Target, the UPF0102 protein GNP35_08915 from Psychrosphaera: MCKEKSLSNQSKTNNQTAKQKVGSLKEQQAKDFLIDSGLYFVDQNFNCKLGEVDLIFTNYDKTTFIFVEVRYRKNSAFGGAAQSVTYQKQQKVKKAAIFYLQKRKLDPNIRFDVIAFENNQLNWIQSAFS

Starting minibinder, 73 residues: QPPPPPGSMRILDLLAMLDDPDFRELMEAMRKSFEREAEEAEDPETAYRENRSYRRFLRRLYREFLRREARRR

Backbone model:
Amino acid sequence: MCKEKSLSNQSKTNNQTAKQKVGSLKEQQAKDFLIDSGLYFVDQNFNCKLGEVDLIFTNYDKTTFIFVEVRYRKNSAFGGAAQSVTYQKQQKVKKAAIFYLQKRKLDPNIRFDVIAFENNQLNWIQSAFS
Amino acid sequence: QPPPPPGSMRILDLLAMLDDPDFRELMEAMRKSFEREAEEAEDPETAYRENRSYRRFLRRLYREFLRREARRR
């Protein structure tokens, strides 16, 4: 969970901290859902200069790596109900995934999924972009 | 080698799908990462051997770069 604080969740938070905690809770919900769905957790919150990946999973025999983007607000400051991962974000996730795998000397099959939260309902979109 | 499952892809397919600016950024980041690892090794000969697949991947990146440069004519 959030590091310094399994105990700091009282009313000391400001808006930025509250958003971080909501994002972490939704990310944990997505992680738990994917585990319960039979995928195998590998890593989370991978960050590099090229981009970020929220969650990384494999299938049972680790022949496929699944890079997951978690989204939990449909009407962000950029308007509308646009729900797809933007083209620019897709490029960043692709770069980050390639970098992640090559640093670890891995050459699996690769898939990109989205977990979208809409009205507190989880929607798992497998192979969301390529 | 077997085809990827439906809805998935290989790393070389993914490389080919990047825009030119993103591909160039990735190529440079990988090159710098490889060079830094090689420079930090206590035993350069062992580091060289351990990075063979990484260097082969960088050569593939460079070939893809040259293909893109030729296509821009």

The site centers on a helical face of the target, where I98 and F99 lie among Q91, K94, K95, Q102 and K103. Beside it are strand residues N109 to F112 and loops carrying L50, D107 and S130. The binder brings three helices and an N-terminal loop. All structures and binding outcomes here are computed, and none comes from an experiment.

Each design makes swaps in the binder and is compared with the parent, the best sequence up to that point.

## Design 1: M17T

Binder M17, in helix 1, rests against target S130. With threonine there, predicted binding is improved. T17 hydrogen-bonds to target K94, so a small polar side chain probably suits this spot beside a lysine. This becomes the parent.

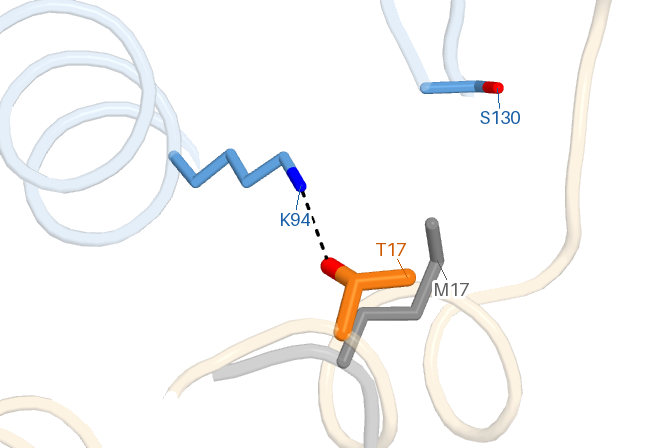
M17T near K94 and S130, with the old side chain gray, the new one orange and target residues blue. These views use one predicted model apiece and draw its polar contacts as dashes; the text follows the consensus of the predictions, so the two can differ.

## Design 2: G7H + T17W + R60N

The G7 backbone hydrogen-bonds to target S127, T17 to target K94, and R60 in helix 3 pairs with target D107. The predicted effect is strongly negative. H7 and N60 find no stable partner, and W17 only grazes target Q91 and K94. Every swap removes a polar link, so any could be responsible.

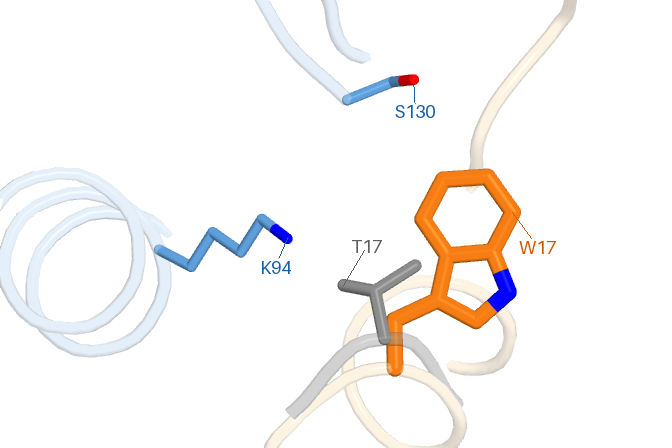
T17W with target K94 and S130.

## Design 3: I11L

I11, in helix 1, lies against target I98 and I110. Predicted binding is essentially unchanged, and the parent stays. Leucine keeps I98 but lets go of I110, suggesting some latitude in the shape of this hydrophobic side chain.

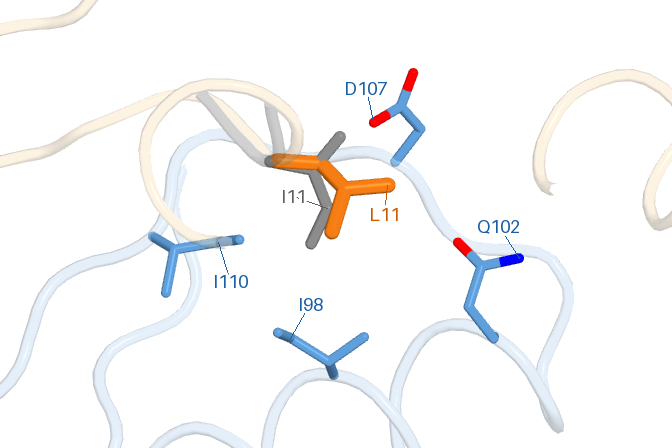
I11L among target I98, Q102, D107 and I110.

## Design 4: I11L + D22S + A29V

I11L returns with two swaps in helix 2. D22 hydrogen-bonds to target Q91 and forms a salt bridge with target K95, while A29 touches target L50. The predicted effect is positive, and all three swaps pass into the new parent.

L11 again contacts I98. S22 gives up the salt bridge but keeps the hydrogen bond, and V29 reaches target K49 and F99 as well as L50. Fuller hydrophobic packing by valine is a plausible cause, though neither helix 2 swap is tested alone.

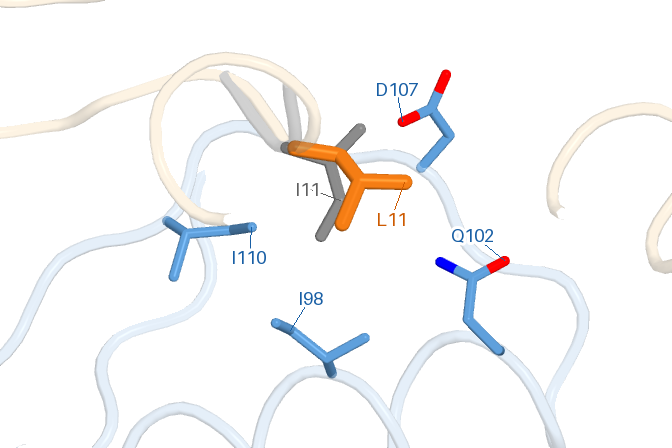
I11L beside target I98, Q102, D107 and I110.

## Design 5: L61F

L61, in helix 3, has no lasting contact with the target. The swap leaves predicted binding about where it was and is not kept. F61 finds no steady partner either, while neighboring binder F57 loses its contact with target I98.

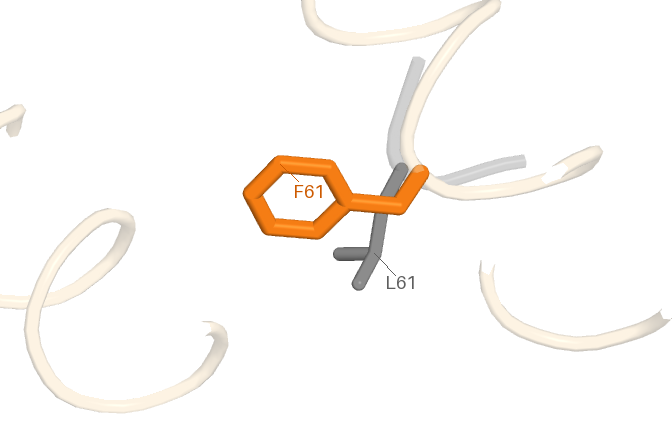
L61F, with no target residue near enough to draw.

## Design 6: R10F + R36I + F57L

Loop residue R10 brushes target N109 and I110, R36 in helix 2 touches target M1, and F57 in helix 3 covers target I98 and Q102. Predicted binding is reduced. F10 leans on N109, I36 still meets M1, and L57 retains only Q102. Less cover on I98 may matter, as may the removal of two arginines.

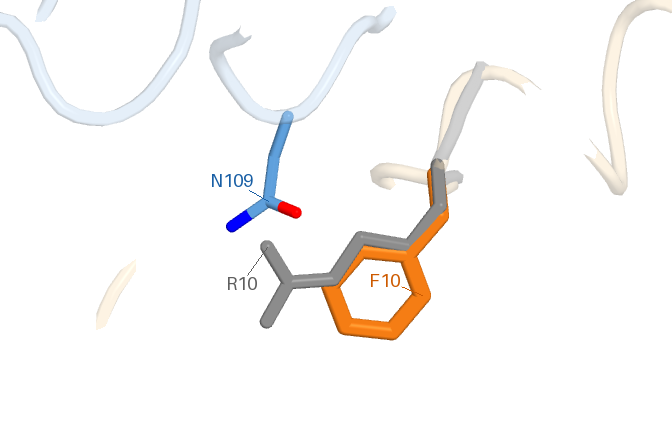
R10F next to target N109.

## Design 7: E50L + F57L + L61F

All three swaps fall in helix 3. Binder E50 and L61 make no steady target contact, while F57 sits on target I98 and Q102. Together they improve predicted binding and give the next parent.

L57 keeps Q102, and F61 now reaches both I98 and Q102. Binder L11 also picks up target I110, although R60 loses its salt bridge to target D107. Since L61F alone makes no difference, the smaller residue at 57 may be making room for the ring. Binder L50 stays off the target, but an indirect contribution cannot be excluded.

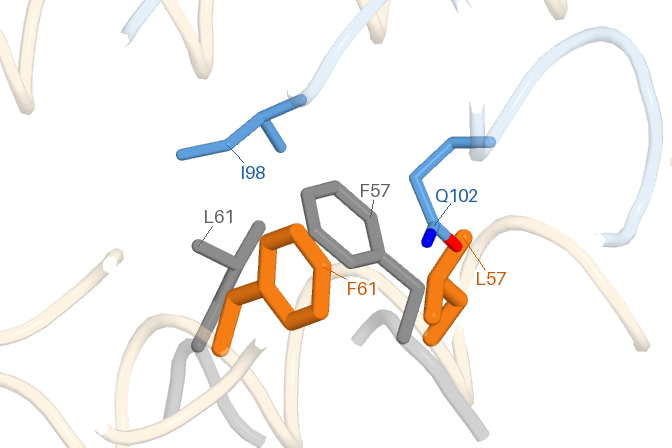
F57L + L61F with target I98 and Q102.

## Design 8: L15M

L15, in helix 1, only skims target I98. The predicted effect of methionine is negative. M15 does settle onto I98, but binder F61 loses its contact there. The two may compete for the same surface, so the new contact comes at a price.

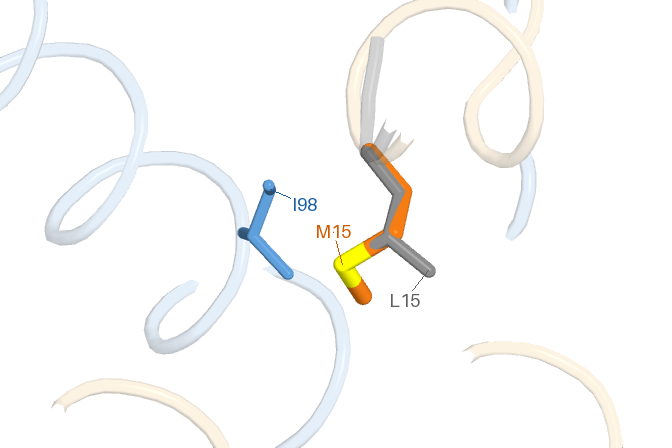
L15M beside target I98.

## Design 9: S8V + M30L + Y62R

Loop residue S8 lightly touches target T64 and N109 to R111. M30, in helix 2, lies on target F99 and Q102, and Y62 has no stable partner. There is no clear change in predicted binding, so the parent stands.

V8 packs against N109 and R111, while binder P4 and P5 leave N109, which looks like an even trade. L30 keeps methionine's partners, and R62 stays out of contact.

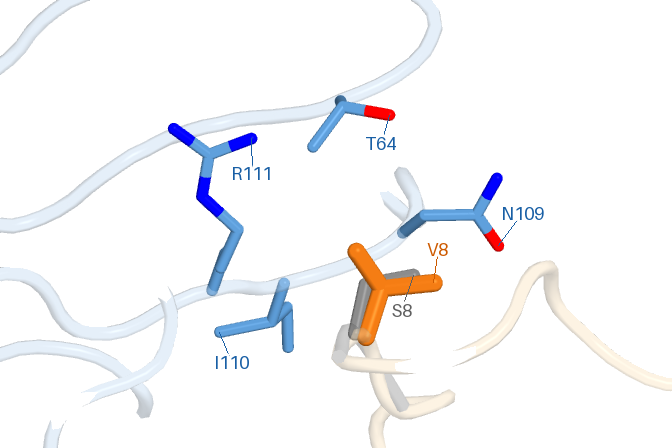
S8V with target T64, N109, I110 and R111.

## Design 10: S8V + M30L + K32E

The same swaps at S8, by the target strand, and M30, on target F99 and Q102, now accompany one at K32, which has no steady target contact. Predicted binding is again about level. V8 and L30 behave as before, and E32 forms a salt bridge with target K49. That new charge pair brings no evident net gain, and nothing is carried forward.

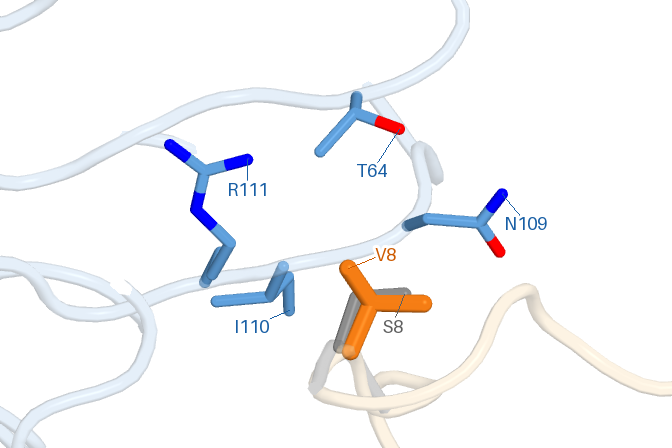
S8V facing target T64 and N109 to R111.

## Design 11: L14K + F34Y + L57Q

L14, in helix 1, nestles among target K94, I98, I110 and F112. F34 grazes target K103, and L57 touches target Q102. The predicted effect is negative.

K14 keeps F112 and meets target S130, but loses its other partners, and the N-terminal loop rearranges. Y34 only brushes Q102, while Q57 hydrogen-bonds to it. A positive charge in a largely hydrophobic pocket beside a lysine is the likeliest problem, though it is not isolated.

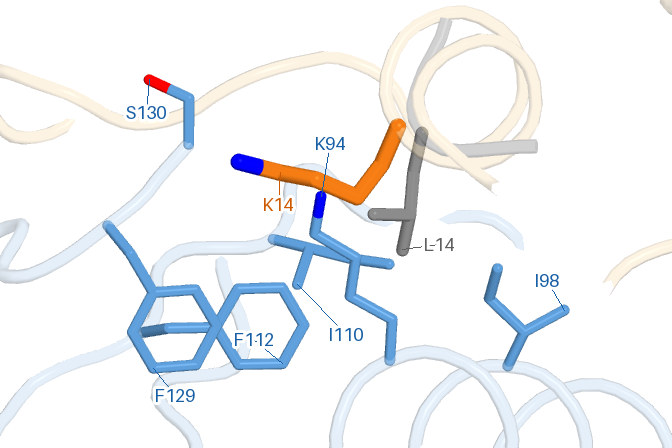
L14K among target K94, I98, I110, F112, F129 and S130.

## Design 12: S8V

Here S8, with its light touch on the target strand, is changed alone. Predicted binding is reduced. Valine again meets target N109 and R111 as binder P4 and P5 come off N109, so it may unsettle the loop. The companion swaps in designs 9 and 10, which share M30L, presumably offset that cost.

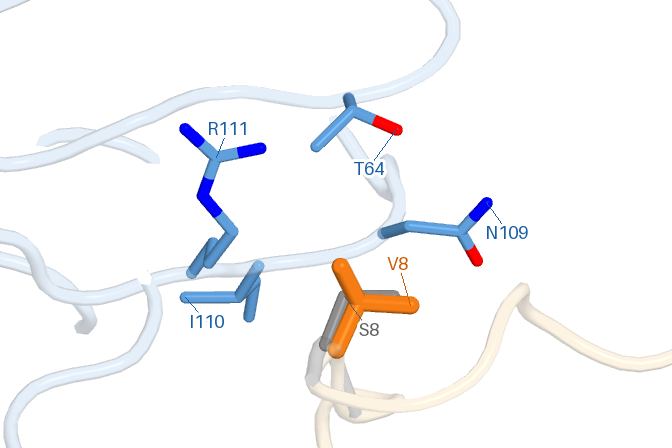
S8V alone, near target T64, N109, I110 and R111.

## Design 13: L15D + E25R + F61Y

L15 skims target I98, E25 in helix 2 touches target L50 and pairs with target K95, and F61 covers target I98 and Q102. Predicted binding is sharply reduced, and the binder cannot be placed reliably, so there are no new contacts to read. On chemical grounds, R25 could repel K95, and D15 would bring charge next to hydrophobic I98.

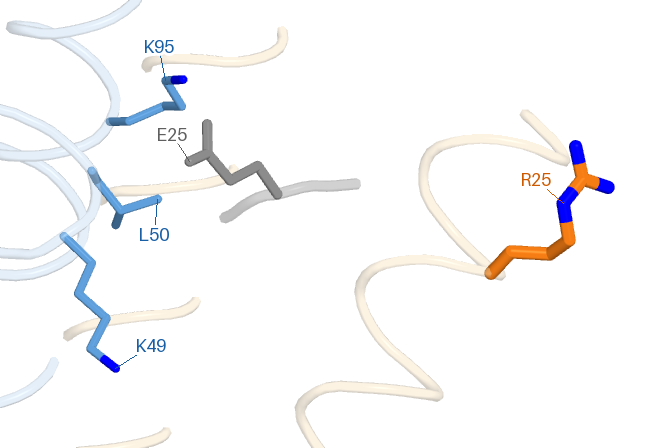
E25R, laid onto the parent's pose, with target K49, L50 and K95.

## Design 14: R52A

R52, in helix 3, has no persistent target partner. Trimming it leaves predicted binding effectively unchanged, and the parent is retained. A52 makes no steady contact either, consistent with a position outside the interface.

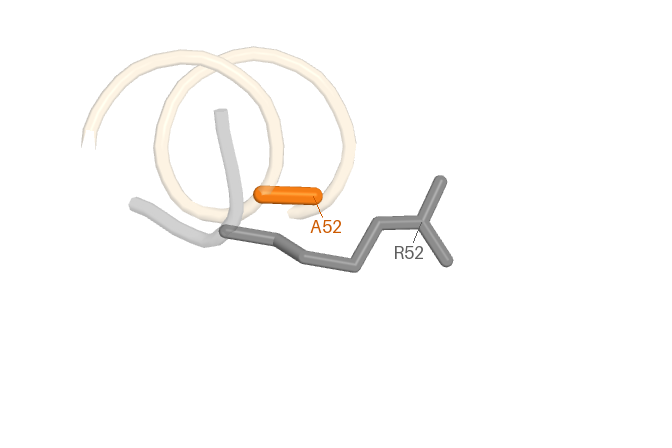
R52A, with no target residue close enough to show.

## Design 15: S8I + L18E + L26W

S8 borders the target strand, L18 in the loop after helix 1 lies along target K94 and K95, and L26 in helix 2 rests on target I98. The predicted effect is severely negative, with no trustworthy docked arrangement. Tryptophan may crowd I98, glutamate may sacrifice packing on the lysines' hydrocarbon stems, and isoleucine may disturb the loop as valine seems to.

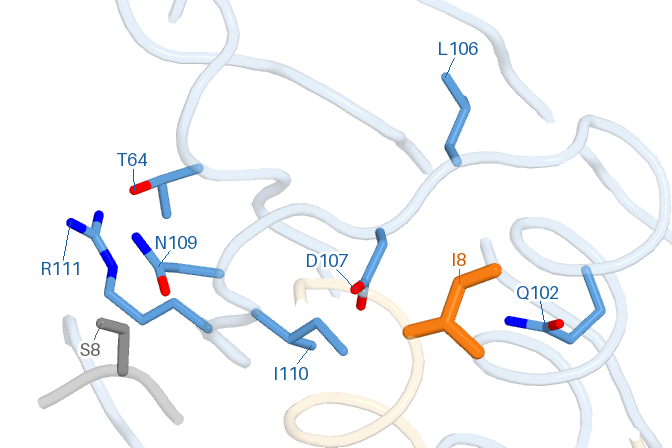
S8I, superimposed on the parent's pose, near target T64, D107 and N109 to R111.

## Design 16: L14V + M30Q + L57Q

L14 occupies the pocket between target K94, I98, I110 and F112. M30 covers target F99 and Q102, and L57 also meets Q102. Predicted binding falls steeply.

V14 keeps the same neighbors and Q57 hydrogen-bonds to Q102, but Q30 makes only glancing contact. Farther along helix 2, binder S33 and E37 lose their bonds to target K103. Replacing hydrophobic side chains with glutamine may loosen this end of the interface, and valine may underfill the pocket.

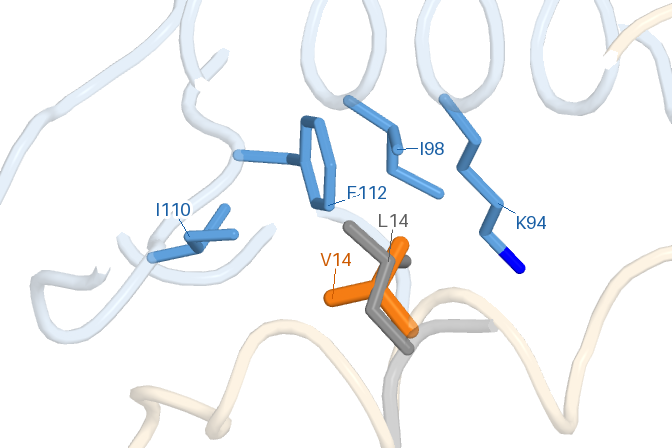
L14V with target K94, I98, I110 and F112.

## Design 17: L14I + D19R + L57F

L14 sits in that same pocket, loop residue D19 hydrogen-bonds to target Y87 and, through its backbone, to target Q91, and L57 touches target Q102. The predicted effect is negative.

I14 retains leucine's partners, R19 loses the hydrogen bond to Y87, and F57 scarcely reaches Q102. The lost bond could matter, as could crowding between binder F57 and F61 or isoleucine's different branching.

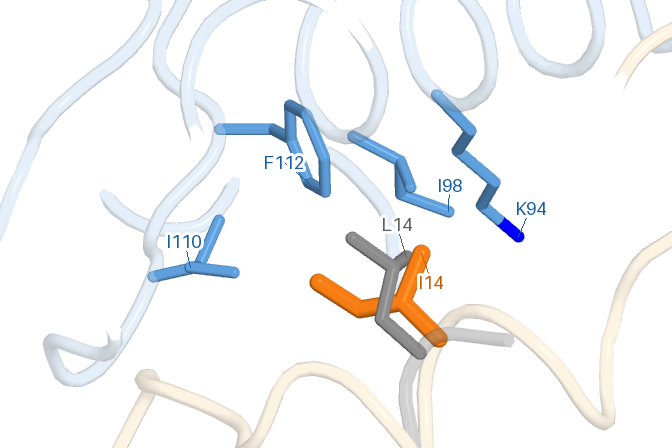
L14I with target K94, I98, I110 and F112.

## Design 18: R10T + D19S + F61E

R10 brushes target N109 and I110, D19 engages target Y87 and Q91, and F61 lies over target I98 and Q102. Predicted binding is greatly reduced.

T10 remains peripheral, S19 bonds to Q91 but abandons Y87, and E61 loses I98 and hardly touches Q102. Exchanging an aromatic ring for a charge beside I98 is probably costly, and the missing Y87 bond may add to the loss.

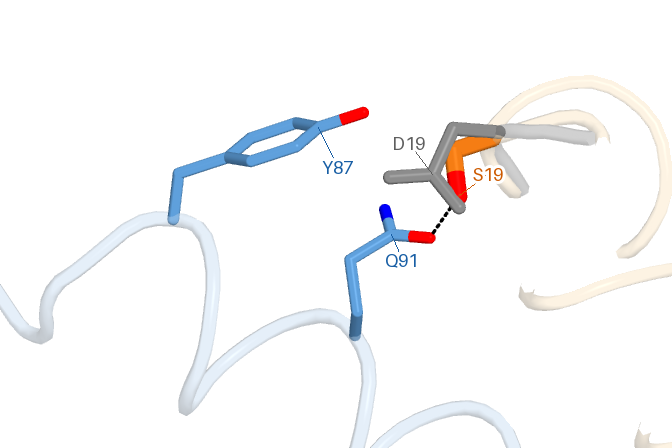
D19S beside target Y87 and Q91.

## What the target wants

The best overall is design 7, whose predicted binding is greatly improved over the start, with a confidently modelled interface. It carries I11L + M17T + D22S + A29V + E50L + F57L + L61F.

Final sequence: QPPPPPGSMRLLDLLATLDDPSFRELMEVMRKSFEREAEEAEDPETAYRLNRSYRRLLRRFYREFLRREARRR

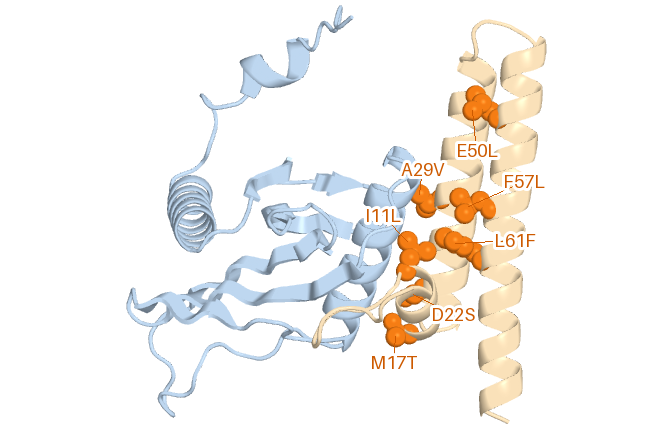
The final complex, with the target pale blue, the binder pale orange and side chains that differ from the start as orange spheres.

The predictions favor a fitted hydrophobic center. Binder L14 fills the pocket by target I98, I110 and F112, L26 and F61 cover I98, and V29 and M30 cover F99. Leucine at 57 appears to work with phenylalanine at 61. Every design replacing L14 fares worse, though always with other swaps present.

Around that center, the models favor small polar residues and acids: binder T17 for target K94, D19 for Y87, S22 for Q91, E25 for K95, and S33 and E37 for K103. The backbones of binder G7 and M9 hold the N-terminal loop against target S127 and I110.

The predictions argue against charges in the hydrophobic center, positive residues facing the target's lysines, and tryptophan at binder 17 or 26, although this evidence comes from combined swaps. Single swaps warn against valine at 8 and methionine at 15, where a new contact comes with the loss of an existing one.